# Shaping a nanobody against ThiS

The site on the bacterial thiamine biosynthesis protein ThiS posed a problem of mixed chemistry. A binder had to cover exposed leucines and aromatic rings on the strands, accommodate a histidine and a glutamine beside them, and meet a tail of prolines and small residues. All structures and binding effects here were computed, not measured, and may be mistaken.

Target sequence: MPTATIKLYSVLAQHLPPGAEKNTAPLQIDAATTVGGLIGSLNLPPQHCHLVLLNGVFVPPDARGSTPVRDGDALAIWPPVAGG

Starting nanobody: QVQLVESGGGLVQAGGSLRLSCAASGFTVRDNMNAWFRRAPGKEREFVAAIMAGSDITFYTDSVKGRFTISRDHAKNTVSLQMNSLRPEDTAVYYCATLLDSTDPMYWGQGTRVTVSA

In silico complex, binder last:
Amino acid sequence: MPTATIKLYSVLAQHLPPGAEKNTAPLQIDAATTVGGLIGSLNLPPQHCHLVLLNGVFVPPDARGSTPVRDGDALAIWPPVAGG
Amino acid sequence: QVQLVESGGGLVQAGGSLRLSCAASGFTVRDNMNAWFRRAPGKEREFVAAIMAGSDITFYTDSVKGRFTISRDHAKNTVSLQMNSLRPEDTAVYYCATLLDSTDPMYWGQGTRVTVSA
């Protein structure tokens, strides 16, 4: 099963699926999965998806809908402010 | 107009230290997330460190934890990266960056070159 690792920080951590450890959870993905698709399917508020890193590389807002997520990738997302 | 100007790069021997500085204009470093990225030859710009808006909470990529420190000076409107215990693998062009709004692109400086010799 293709899987990616999602890391959600601060207020975004409340959107992690059950079974997450700390700020990190595995997610099943497929050949059509994109960064924007995961943001949508996890119900992440777009205004809180500020720093978005795919394998440490910044993904700008206009590329998220077209940036694929592949088996073994790590996606990390921070909101604009720390806290909560 | 947003501008970021990095300085402080250079040639240093492994185990040495460098302090990078980023002069910011057109926004305040206190009120916005600020970051450093680096680009080694043949690679994309990769995350190094960030400091959160309105606080001193920081994040680092694993390979630099304990060696690098991001900080800011709100009076001078600068962001700094103190780099200690440098390794040849830290050789890269270092970019200062900021995100003003979650819908905006990342704003980048021109980069400053750091070369760490064995």

Numbering ran sequentially along each chain, not by an antibody scheme. In the starting binder, framework residues F37, E44 and F47 together covered target L53, G56, V57 and F58, while the CDR loops reached the surrounding surface. Each round altered the incumbent, the best design so far.

## Round 1: L99Y+S102D

In CDR3, L99 lay against target H50, L51 and F58, and S102 hydrogen-bonded to target Q47 and H50. As far as binding went, L99Y+S102D was predicted to be severely detrimental. The variant could not be placed reliably, so no contacts explained the loss. Added bulk or charge may have been responsible.

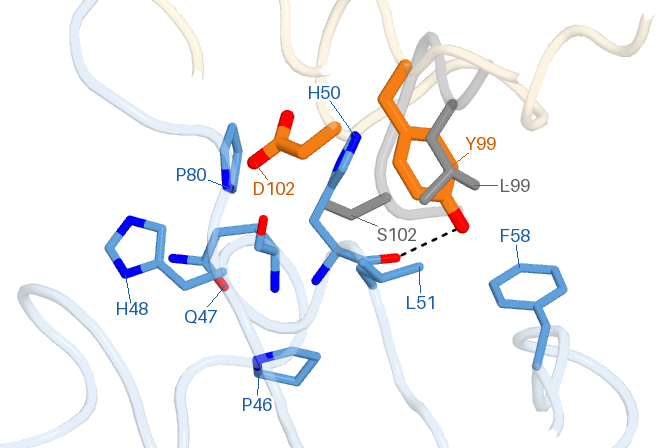
L99Y+S102D near target Q47, H50, L51 and F58, with old side chains gray, new ones orange and target residues blue. The close-ups each come from a single predicted structure, whose polar contacts are dashed; a bond that most other predictions lack is treated as absent in the text.

## Round 2: M33I+M52F

M33 in CDR1 touched target H50 and L51, while M52 in CDR2 met target W78, V81 and A82. In predicted binding, M33I+M52F made the binder superior to the incumbent, and both changes were kept. I33 contacted target H50 and P80, and F52 met target L51, W78 and A82. Stiffer hydrophobic side chains may have fitted better than flexible methionines, though neither change was tested alone.

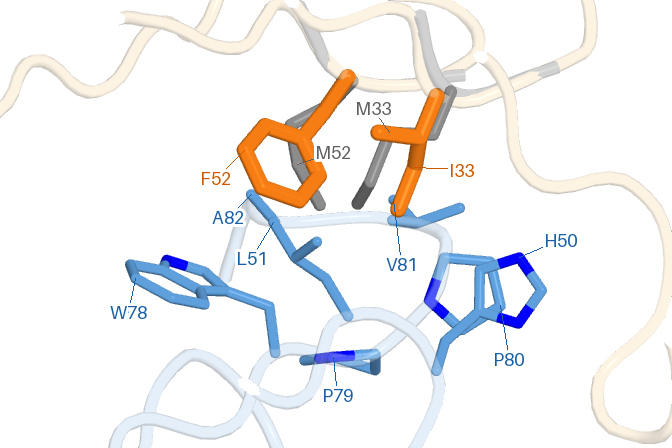
M33I+M52F beside target H50, L51, W78 and P80.

## Round 3: F52Y+T103S

Binder F52 rested on target L51, W78 and A82, and T103 in CDR3 grazed target P61. The F52Y+T103S variant was modelled as a weaker binder than the incumbent. Y52 exchanged target L51 for V81, binder I33 shifted onto target L51, and S103 stayed peripheral. The added hydroxyl perhaps suited this nonpolar patch poorly.

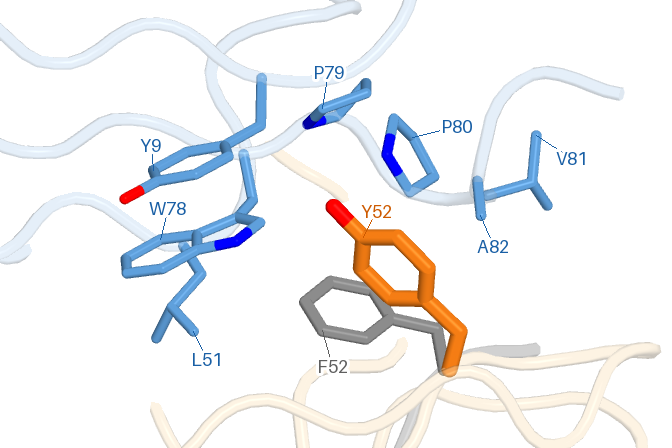
F52Y near target L51, W78, V81 and A82.

## Round 4: F52Y+M106F

This pair altered binder F52, beside target L51, W78 and A82, and CDR3 residue M106, which leaned on target F58. With F52Y+M106F, engagement was expected to be greatly impaired. No dependable arrangement emerged. Since Y52 had been accommodated in round 3, crowding by a ring at 106 was a plausible contributor.

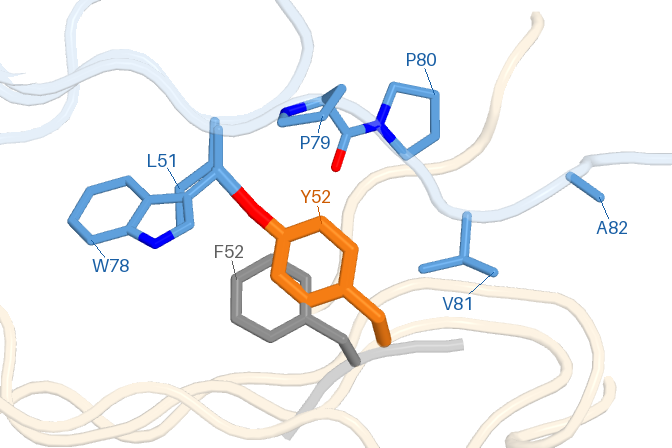
F52Y with target L51, W78 and P79 through A82.

## Round 5: L99H

Binder L99 made nonpolar contact with target H50, L51 and F58. For binding, L99H was computed to be highly detrimental. H99 hydrogen-bonded to target H50, kept F58 and reached P61, but lost L51. The new bonds apparently could not repay the cost of putting a polar ring where leucine had fitted.

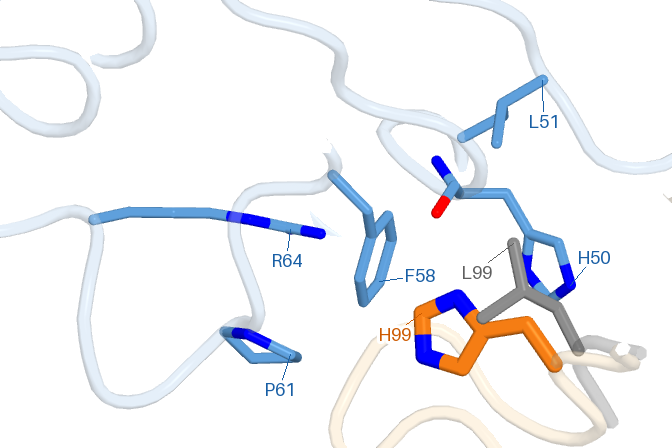
L99H among target H50, L51, F58 and P61.

## Round 6: D101Q+M106Q

In CDR3, D101 skimmed target H50 and M106 covered target F58. In modelled binding, D101Q+M106Q left the binder far inferior to the incumbent. Q101 reached target P80 and Q106 still met target F58, while binder E44 lost target V57. An amide was probably a poorer partner for the aromatic ring, although removing the charge at 101 may also have mattered.

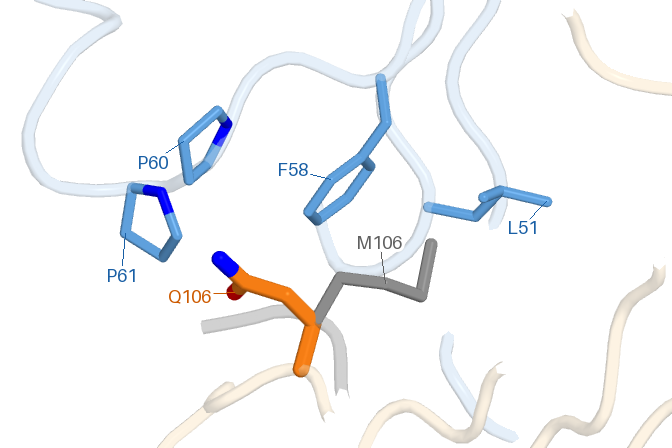
M106Q near target L51, F58 and P61.

## Round 7: F52L+L99I

Binder F52 touched target L51, W78 and A82, and binder L99 touched target H50, L51 and F58. The F52L+L99I variant was predicted to bind more weakly than the incumbent. I99 kept the same partners, whereas L52 traded target L51 for V81. Both positions stayed hydrophobic, suggesting that shape mattered too.

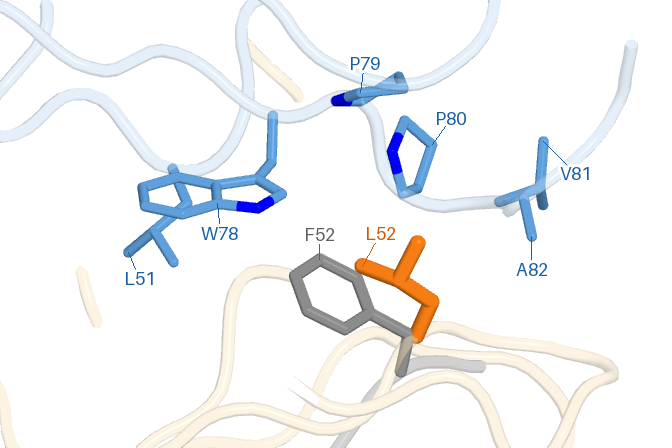
F52L beside target L51, W78, V81 and A82.

## Round 8: D104F

D104 in CDR3 only brushed target P61. With D104F, the binder's engagement was expected to be impaired. F104 remained just as marginal, and binder S102 gained hydrogen bonds to target Q47 and H50. These contacts did not account for the decline.

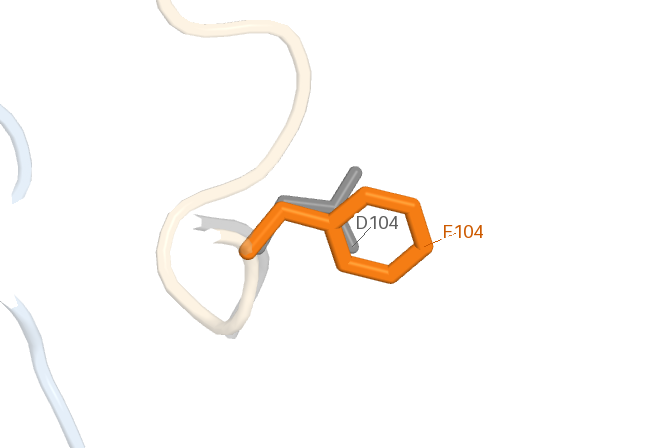
D104F, with no target residue close enough to draw.

## Round 9: V29F

V29 in CDR1 had no lasting contact with ThiS. As far as predicted binding went, V29F was roughly neutral, and the incumbent stood. F29 found no steady partner either, so the ring presumably lay outside the interface.

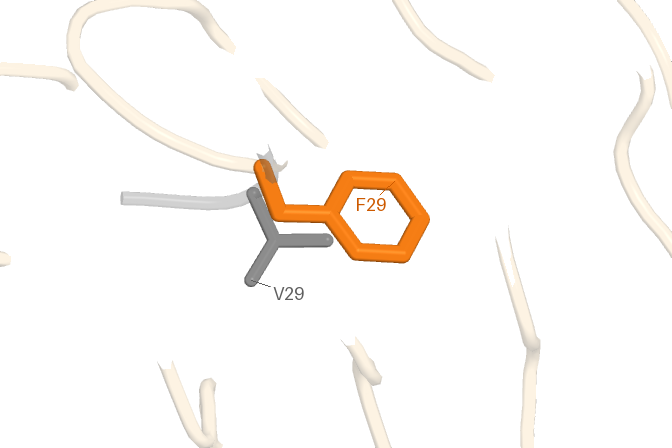
V29F, with no target residue within drawing range.

## Round 10: I33L+D104G

Binder I33 met target H50 and P80, while D104 lay at the fringe of target P61. In computed binding, I33L+D104G made the binder superior to the incumbent, and both changes were carried forward. L33 settled against target H50 and L51, G104 stayed peripheral, and binder S102 gained hydrogen bonds to target Q47 and H50. Those bonds had also appeared in round 8, so leucine's fit or glycine's backbone freedom may have mattered more.

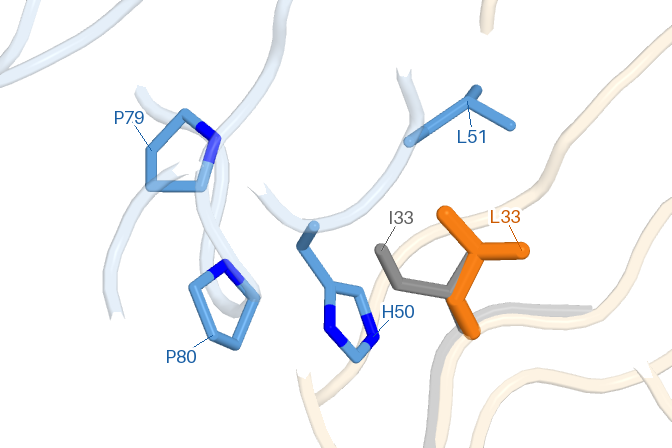
I33L near target H50, L51 and P80.

## Round 11: F59M+T103I

F59 in CDR2 sat against target Y9 and W78, and binder T103 grazed target P61. The F59M+T103I variant was modelled as a much weaker binder than the incumbent. M59 kept target W78 but lost Y9, while I103 remained marginal. Breaking up the aromatic cluster seemed the likelier cause.

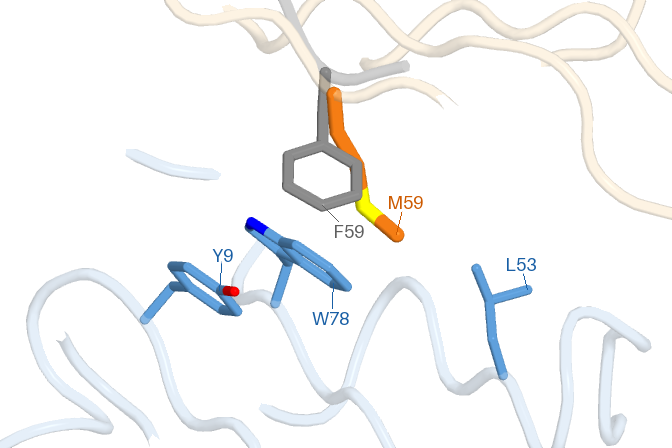
F59M beside target Y9, L53 and W78.

## Round 12: F52L+L99I

Binder F52 now touched target W78 and A82, and L99 still met target H50, L51 and F58. When this incumbent took on F52L+L99I, its predicted engagement was sharply impaired. L52 contacted target V81 and A82 but missed W78, while I99 retained its partners. Losing the tryptophan might explain why this pair cost more than in round 7.

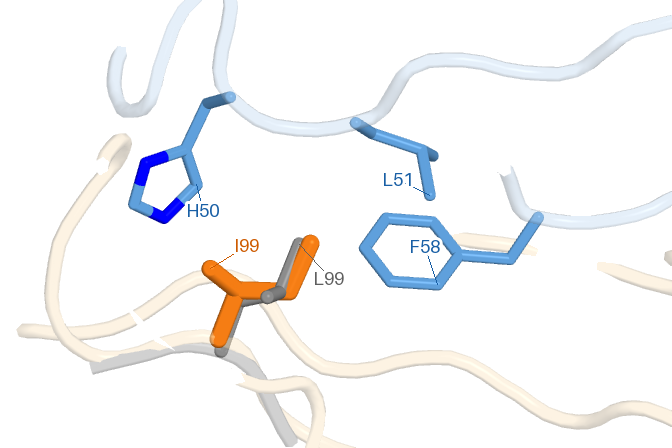
L99I against target H50, L51 and F58.

## Round 13: S102G+M106G

Binder S102 hydrogen-bonded to target Q47 and H50, and M106 rested on target F58. For binding, S102G+M106G was predicted to be strongly detrimental. G102 kept only a backbone bond to target H50, and G106 had no stable contact. Gains elsewhere, including binder W108 meeting target F58, apparently could not replace the missing side chains.

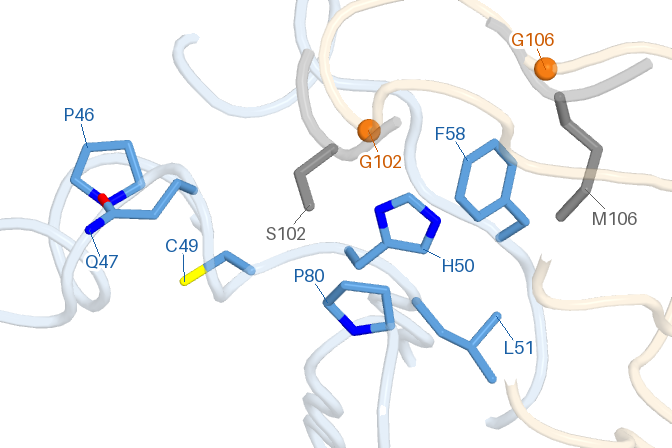
S102G+M106G near target Q47, H50 and F58.

## Round 14: L99I+L100N

Binder L99 covered target H50, L51 and F58, while its neighbour L100 hardly reached target H50. In modelled binding, L99I+L100N made the binder far inferior to the incumbent. I99 held the same partners, N100 had no steady one, and binder S102 lost a hydrogen bond to target H50. Branching near the backbone at 99, or polarity at 100, may have disturbed the loop.

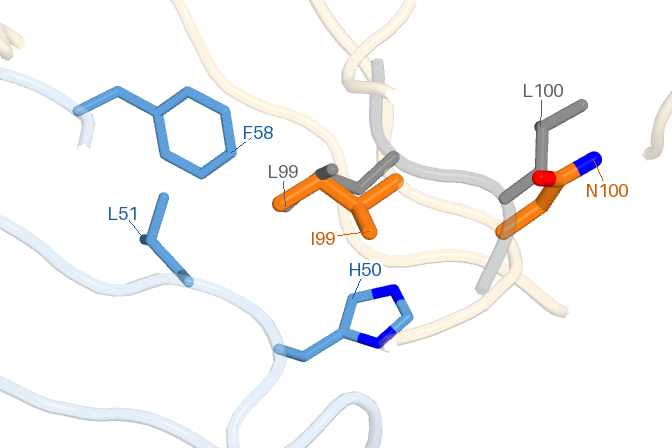
L99I+L100N beside target H50, L51 and F58.

## Round 15: A53P

A53 in CDR2 lightly touched target P80 and V81. The A53P variant was predicted to be a stronger binder than the incumbent, and replaced it. P53 itself remained marginal, but binder F59 gained contact with target A82. Proline restricts the backbone and may have steadied CDR2 in a useful shape.

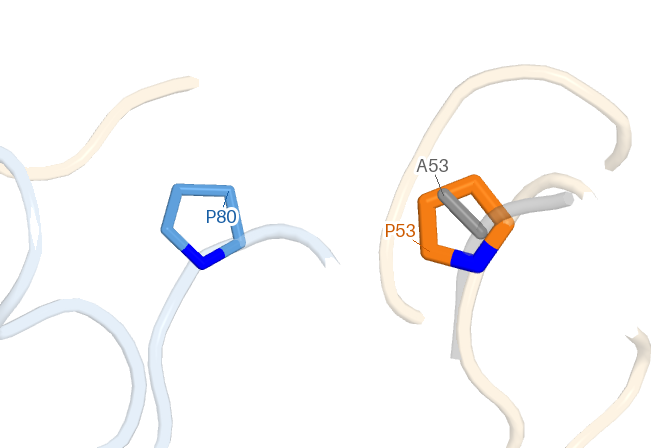
A53P next to target P80.

## Round 16: S55H

S55 in CDR2 just reached target G83. With S55H, engagement was expected to be roughly preserved, and the change was not kept. H55 made no persistent contact, and binder I57 lost target G83, suggesting that this end of the tail contributed little.

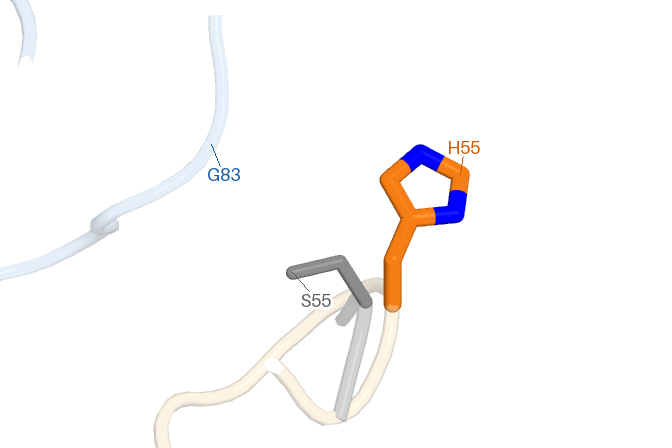
S55H near target G83.

## Round 17: M106A

Binder M106 lay against target F58. As far as binding went, M106A was computed to be detrimental. A106 still touched that ring, but a methyl group probably covered less of it. Binder F59 also lost target A82.

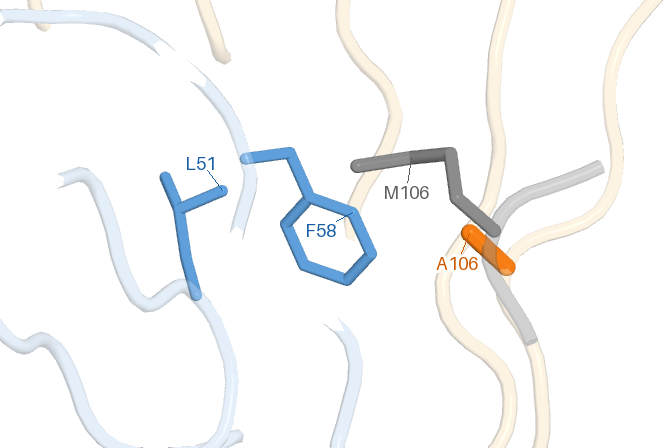
M106A beside target L51 and F58.

## Round 18: F52L+L99Y

Binder F52 met target W78, V81 and A82, and L99 met target H50, L51 and F58. In predicted binding, F52L+L99Y left the binder far inferior to the incumbent. There was no trustworthy complex to interpret. Round 1 had ended the same way, pointing to tyrosine at 99 without isolating it.

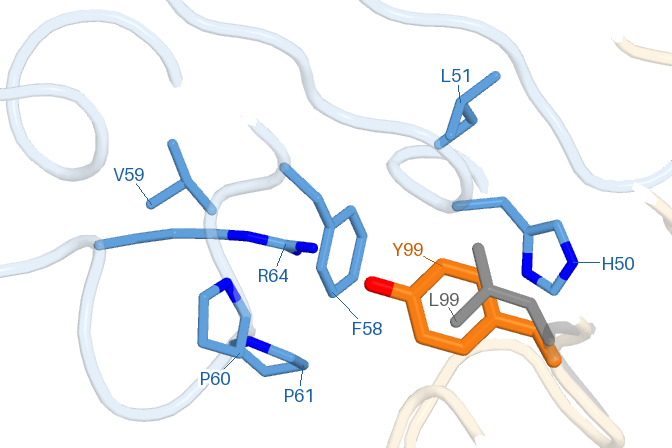
L99Y laid onto the earlier design's pose, near target H50, L51, F58 and P61.

## The design with M33L+M52F+A53P+D104G

The best design was predicted to bind far better than the start, with a confidently modelled interface.

Final sequence: QVQLVESGGGLVQAGGSLRLSCAASGFTVRDNLNAWFRRAPGKEREFVAAIFPGSDITFYTDSVKGRFTISRDHAKNTVSLQMNSLRPEDTAVYYCATLLDSTGPMYWGQGTRVTVSA

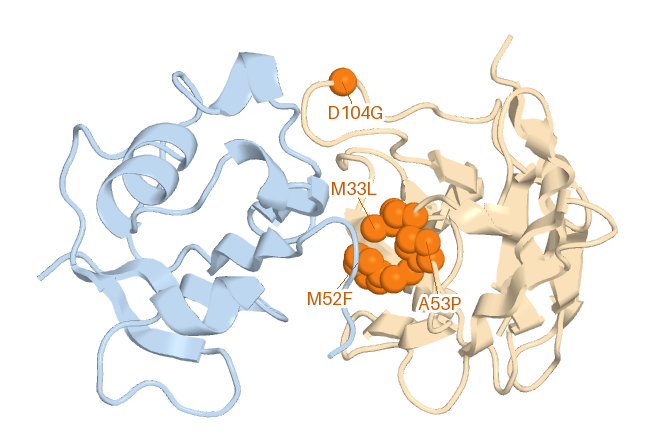
The whole final complex, with ThiS pale blue, the binder pale orange and side chains that differ from the start as orange spheres.

## What ThiS wanted from a binder

The predictions favored closely fitted hydrophobic side chains: leucines at binder positions 33 and 99 over target H50 and L51, methionine at 106 against target F58, and phenylalanines at 52 and 59 around target W78. At the polar edge, they favored keeping the small hydrogen-bonding S102 beside target Q47 and H50. Binder F37, E44 and F47 supplied framework contacts but were never varied. Proline at 53, and possibly glycine at 104, seemed to help through loop shape.

The predictions argued against a polar ring at 99, a shortened side chain at 106 and phenylalanine at 104. Less directly, paired changes argued against tyrosine or isoleucine at 99, tyrosine or leucine at 52, methionine at 59, aspartate or glycine at 102, and glutamine or phenylalanine at 106. Overall, they favored preserving the nonpolar fit over trading it for extra hydrogen bonds.